Scientist: Which surface does the binder cover? The target is a tRNA(adenine(34)) deaminase from ecological metagenomes, possibly just one domain.

The target sequence is MKSKRLDDCYLYTTFEPCPMCTSAVIWAKMKGIVFGANMNDETEQCPQRIKIRCFNIIKKGTPKLELYSNFMRKECKELLKLCR

The starting binder, a 94-residue minibinder, is GKKMVIIDMDARYLSLAVSSPELLDKAEKYLESKGLKLEDLFDYVVIVYFDDEGNIVEAEIEKASKKSKKKGLSKLARRLMKKMIKAAKKILKR

In silico complex, binder last:
Amino acid sequence: MKSKRLDDCYLYTTFEPCPMCTSAVIWAKMKGIVFGANMNDETEQCPQRIKIRCFNIIKKGTPKLELYSNFMRKECKELLKLCR
Amino acid sequence: GKKMVIIDMDARYLSLAVSSPELLDKAEKYLESKGLKLEDLFDYVVIVYFDDEGNIVEAEIEKASKKSKKKGLSKLARRLMKKMIKAAKKILKR
């Protein structure tokens, strides 16, 4: 039988999760989030549609997630410039 | 069990969900035995399932449905994926 649990996983992502994705991580009971580019690095081609920082959602959520920002931020910003 | 997930949500959202560097290593070696490199699968959804003993029991690989890519984007995405895999192993080891 396949396991569908993510509760001991960390999410590594190139762009700060939007409120929907951050909430999904909390409901999945994952351990933390590592992200590269942040909301302020958005471009016209790759905008953040809901301008709420994931930190503000995490601090109001349970259980508390570990959060690490600026993971390879320069390279992650370059990805935003080339997004489709 | 545990699992590893790669989600390509539009080149902007290269994501990796993983619990341990050992499982990530096993997933990479498994894919290499099939002629695949995890770093090349940046536009796929890849899920690898493990049992409680750390053995791979199933792998799902599906192409993310997207229309076009700019030239050069694949090279940057592959490089980021490679470094993300390496960083995940270091962070989880701490």

Colleague: It covers the target's N-terminal loop, the strand from C9 to T13, and the stretch from F71 through the C-terminal helix. Every structure and outcome here comes from prediction, with nothing measured experimentally.

Scientist: The starting design is the current lead. For tighter binding, is D10Q/S19K worth synthesizing?

Colleague: No, it is predicted to bind worse. Binder D10 only grazes target R84, while S19, in a loop, rests against target D8 and C9. Lysine may be too long there, but the variant has no reliable placement, and either change could be responsible.

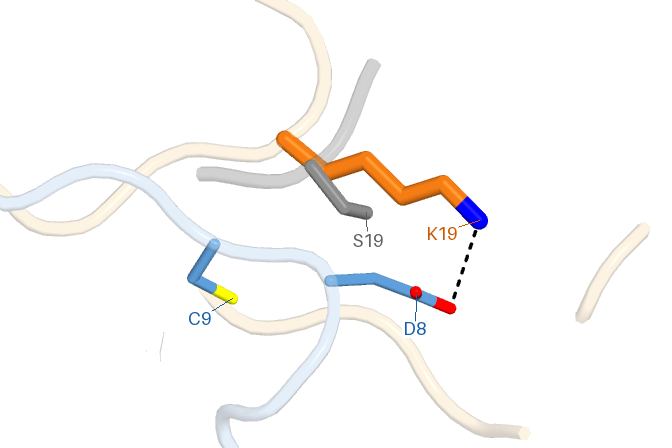
S19K beside target D8 and C9, with the old side chain gray, the new one orange and target residues blue. In every panel, a dashed line is a polar contact in that particular model; a bond that most other predictions lack is treated as absent in the text.

Scientist: True or false: with K3H, the binder no longer binds as well as the current lead.

Colleague: False; predicted binding is about the same. In the binder's first strand, K3 lies against target K4, R5 and L6. Histidine meets target D8 instead, and binder I91 picks up target Y12. The trade seems even, so K3 stays.

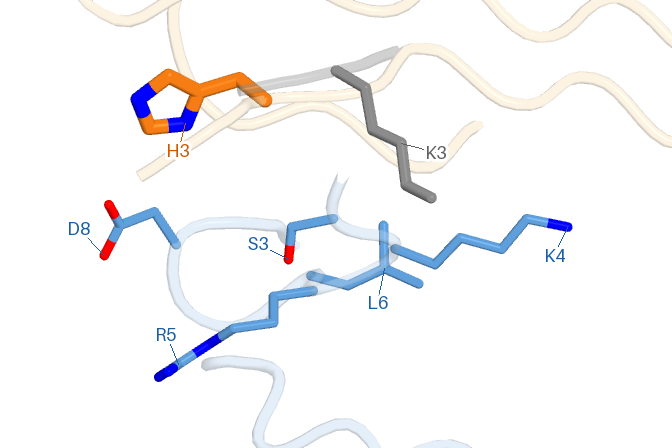
K3H with target S3, K4, R5, L6 and D8.

Scientist: Does L14M/K69L reduce binding?

Colleague: No, predicted binding holds. At binder loop position 14, methionine keeps leucine's backbone hydrogen bonds to target T14 and its packing against target T14 and L79. The new loop leucine at 69 reaches target L82, but binder K2 loses its salt bridge to target D8, and binder S15 its hydrogen bond to target T13. Neither change is kept.

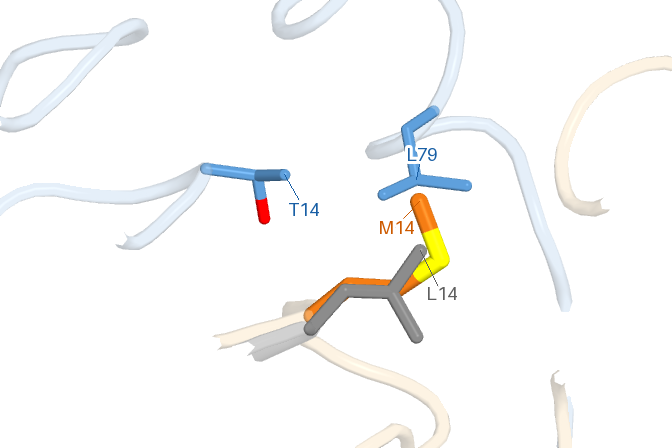
L14M with target T14 and L79.

Scientist: Does D8E/R79H still hold onto the target as well?

Colleague: No, it is expected to hold less well, and its position is uncertain. Binder D8, in the first strand, has no consistent target contact, and R79, in the second helix, just brushes target E75. Such sparse contacts don't explain the decline.

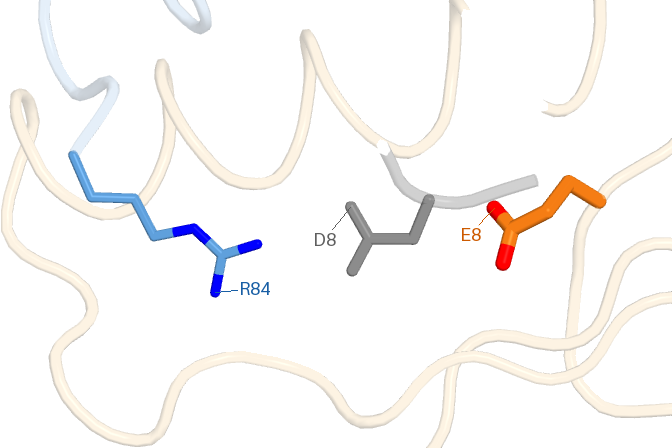
D8E laid onto the earlier design's pose, with target R84.

Scientist: Would you expect S68Y/L76F to destabilise the complex?

Colleague: No, predicted stability stays about the same. Binder L76, in the second helix, sits against target E78 and L79, and the larger phenylalanine also reaches target E75 and L82. The loop tyrosine at 68 merely skims target L79. Meanwhile, the binder's K2 salt bridge and L92's contact with target Y10 disappear. Broader coverage brings no net gain, and the starting design remains the current lead.

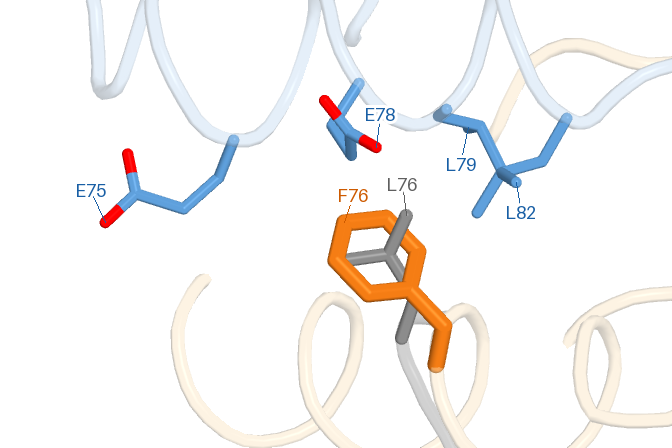
L76F with target E75, E78, L79 and L82.

Scientist: Is K2Y/M84I worth making for tighter binding?

Colleague: Yes, it is predicted to bind better and becomes the current lead. Near the binder's N-terminus, K2's salt bridge to target D8 gives way to a backbone hydrogen bond between Y2 and target S3. In the second helix, M84 touches target Y12 and F71, whereas isoleucine touches T14 and F71. The binder shifts, bringing its M4 and I6 against target L6, while its L76 moves from target E78 and L79 to L82. A stiffer, branched side chain may seat the helix better, but the two changes can't be credited separately.

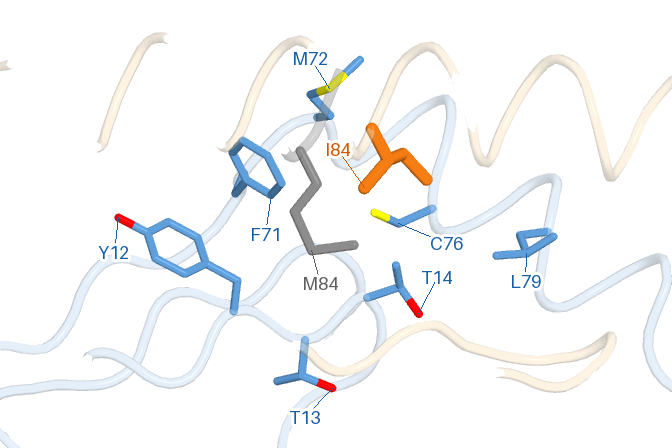
M84I with target Y12, T13, T14, F71, M72, C76 and L79.

Scientist: True or false: S19N/L80M binds less well than the current lead.

Colleague: True, predicted binding is far worse, with no dependable pose. Binder S19 sits against target D8 and C9, and L80, in the second helix, against target E75, E78 and L79. Both trials that enlarge S19 fare worse, suggesting limited room, though each has a second change. Here, flexible methionine might also fit the target helix less well than leucine.

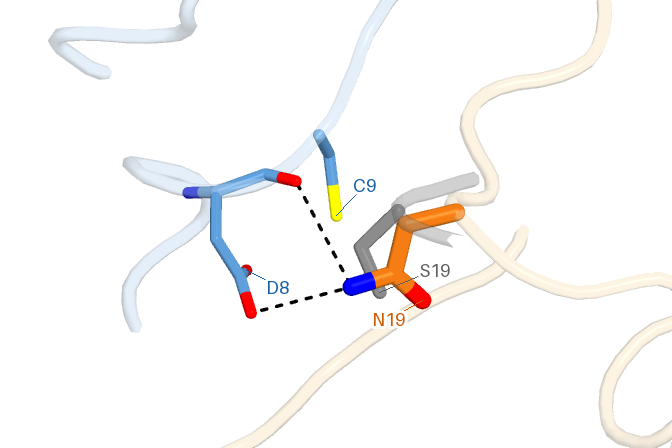
S19N with target D8 and C9.

Scientist: Does I84L/L92A reduce binding?

Colleague: Yes, the prediction is weaker binding. Leucine at binder position 84 keeps target F71 but loses T14. Further along that helix, shrinking L92 to alanine leaves it barely reaching target Y12. Binder L14 gains packing against target T14 and L79, apparently too little to compensate. Both branching and nonpolar bulk may matter here.

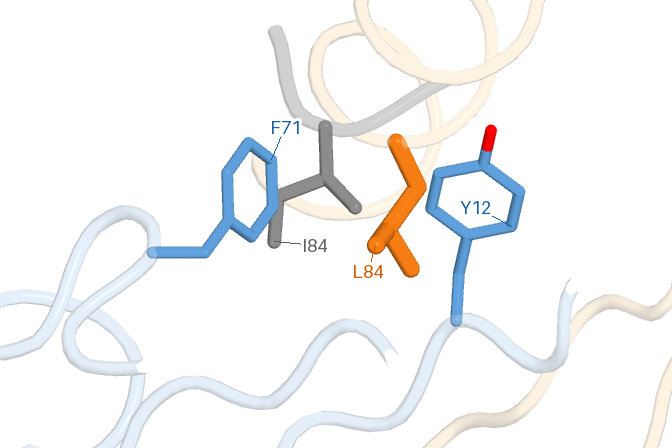
I84L with target Y12 and F71, the old binder laid onto the new pose.

Scientist: Does M4I/E58L hold on as well as the current lead?

Colleague: No, its predicted grip is weaker, and it has no trustworthy placement. Binder M4, in the first strand, lies against target K4 and L6, and E58, in the fourth, grazes target K4. Isoleucine may lack methionine's reach, while leucine removes a negative charge near a lysine. Either could cost something.

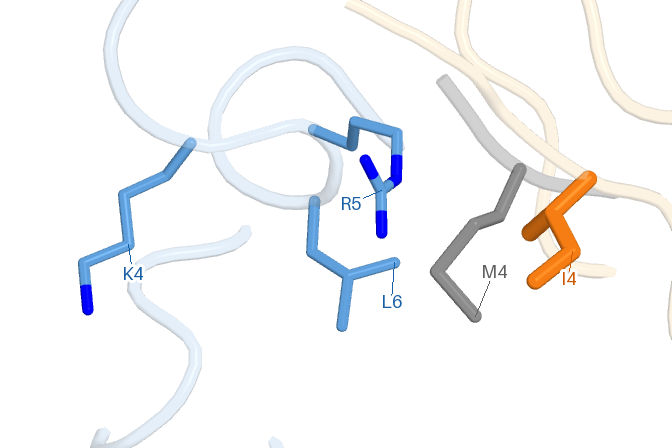
M4I with target K4, R5 and L6.

Scientist: Would you expect Y49K/E58S to destabilise the complex?

Colleague: Yes, it is predicted to be less stable, with no clear pose. Binder Y49, in the third strand, rests against target K4, with binder E58 close by. Swapping the ring for a positive charge while removing the acid plausibly makes this patch unwelcoming to the target's lysine.

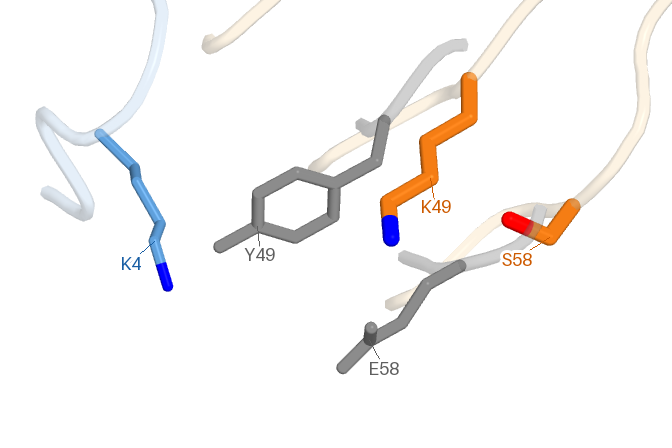
Y49K/E58S with target K4.

Scientist: Is E58A/K83Q worth synthesizing?

Colleague: No, it is expected to bind worse, and its placement is unresolved. In the current lead, binder K83, on the second helix, forms a salt bridge with target E75. Neutral glutamine can't replace that charge pairing, and alanine at 58 again removes the acid near target K4. Their separate effects are unknown.

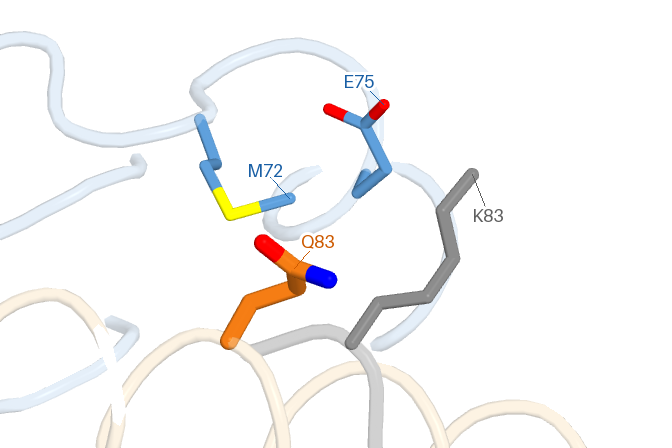
K83Q with target M72 and E75.

Scientist: True or false: L14F/M81F no longer binds as well.

Colleague: True, modelled binding is weaker, without a convincing pose. Binder L14 makes backbone hydrogen bonds to target T14, and M81, in the second helix, touches target L79. Methionine is tolerated at 14 in the earlier trial, so the trouble may be rigid rings crowding this region, at either position or both.

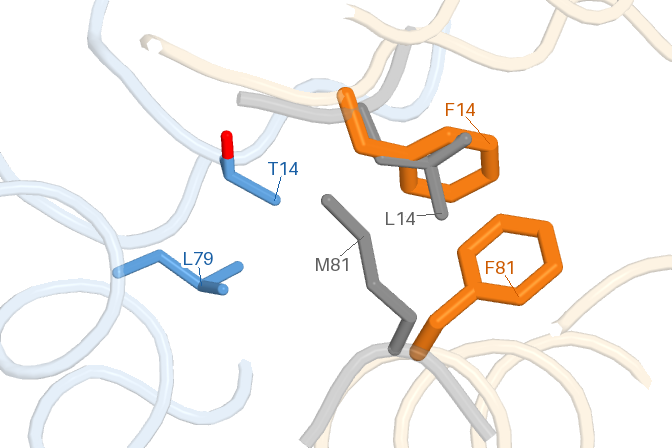
L14F/M81F with target T14 and L79.

Scientist: Does R12Q/I91Q reduce binding?

Colleague: No, it increases predicted binding, and both changes join the current lead. At binder loop position 12, glutamine keeps arginine's contacts with target C46 and C83. Near the end of the second helix, Q91 touches target Y12 and F71, as isoleucine does, and adds a hydrogen bond to Y12. Binder L16 also settles against that tyrosine. An amide suits a ring bearing a hydroxyl, so the new bond is a plausible reason, though R12Q may contribute.

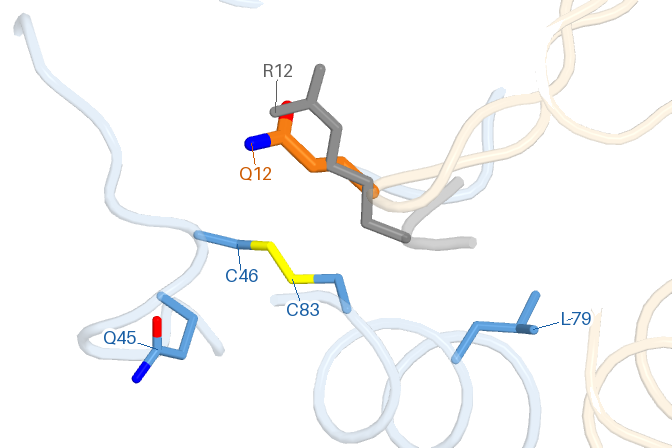
R12Q with target Q45, C46, L79 and C83.

Scientist: Does E58D/A88L still hold on as well?

Colleague: No, it is predicted to hold less well. In the current lead, binder E58 forms a salt bridge with target K4, which the shorter aspartate loses. In the second helix, leucine at 88 touches target F71 as well as alanine's partner, Y12. However, binder L16 and Q91 lose their contacts with Y12, including the hydrogen bond. The extra bulk may push those neighbours away.

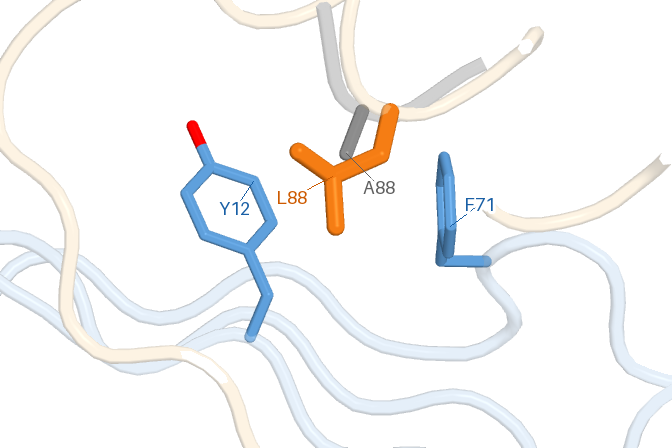
A88L with target Y12 and F71.

Scientist: Would you expect G1E/Y49E to destabilise the complex?

Colleague: Yes, the predicted complex is far less stable. The binder's first residue only brushes target S3 and R5, before and after. Glutamate at 49 loses tyrosine's contact with target K4, despite the complementary charge. The binder shifts, and its Y2 loses the backbone bond to target S3, its K3 a salt bridge to target D8, and its M4 contact with target K4. Since both lysine and glutamate at 49 appear in poorer variants, the ring may matter more than charge, though neither is tested alone.

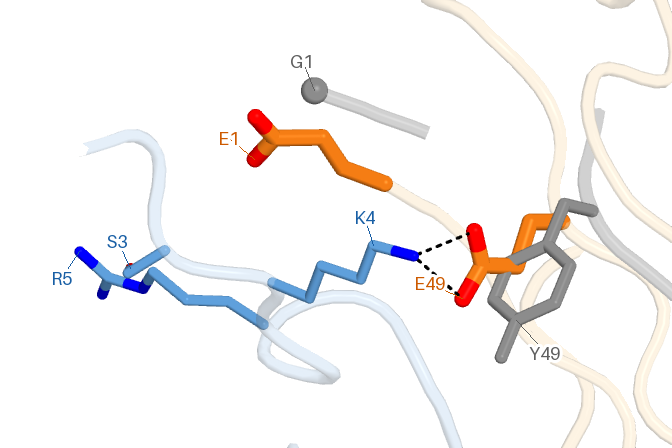
G1E/Y49E with target S3, K4 and R5.

Scientist: Is L73N worth synthesizing for tighter binding?

Colleague: Yes, it is predicted to bind better and becomes the current lead. Binder L73, early in the second helix, has no consistent target contact in the preceding lead, whereas asparagine rests against target L82. Binder Q12 loses target C46, and binder S15 its hydrogen bond to target T13. This change alone accounts for the gain, but the contacts don't fully explain it. A smaller polar residue may suit this edge of the interface.

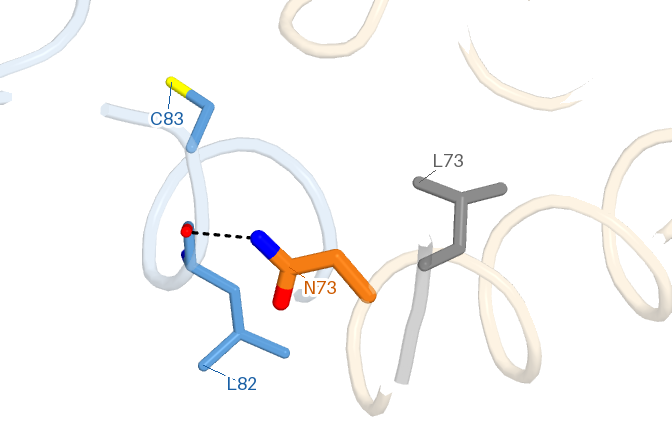
L73N with target L82 and C83.

Scientist: Which design is best overall?

Colleague: The one carrying K2Y/R12Q/L73N/M84I/I91Q. It is predicted to bind far better than the start, with a confidently modelled interface.

Its sequence is GYKMVIIDMDAQYLSLAVSSPELLDKAEKYLESKGLKLEDLFDYVVIVYFDDEGNIVEAEIEKASKKSKKKGNSKLARRLMKKIIKAAKKQLKR

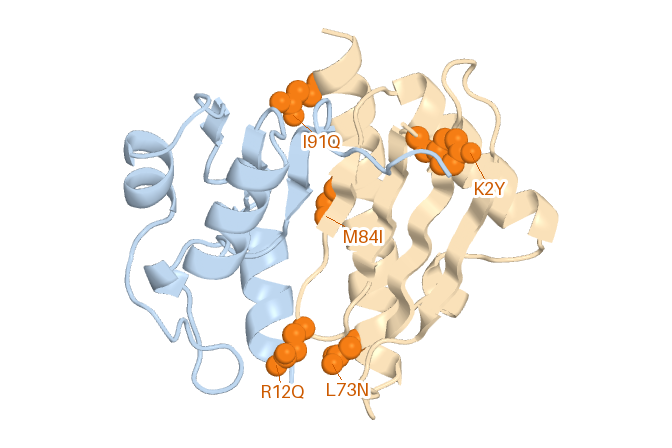
The whole final complex, with the target pale blue, the binder pale orange and side chains that differ from the start as orange spheres.

Scientist: So what does this target want from a binder?

Colleague: The predictions favor backbone pairing of binder L14, L16 and V18 with target T14, Y12 and Y10, backed by a largely nonpolar helix face. There, binder L76 and L80 cover the target helix around L79, while I84, small A87 and A88, and L92 cover target F71, Y12 and Y10. Around that core, they favor a hydrogen-bonding amide at binder 91, glutamine at 12, asparagine at 73, and a positive charge at 83 facing target E75. Against the target's N-terminal loop, they favor binder Y2 with its backbone bonds, flexible M4, aromatic Y49 and the long acid E58 near target K4.

Most changes come in pairs, so the cautions are tentative. The predictions argue against enlarging binder S19 or A88, putting rings at 14 and 81 together, trimming L92, charging position 49, and shortening or neutralising E58.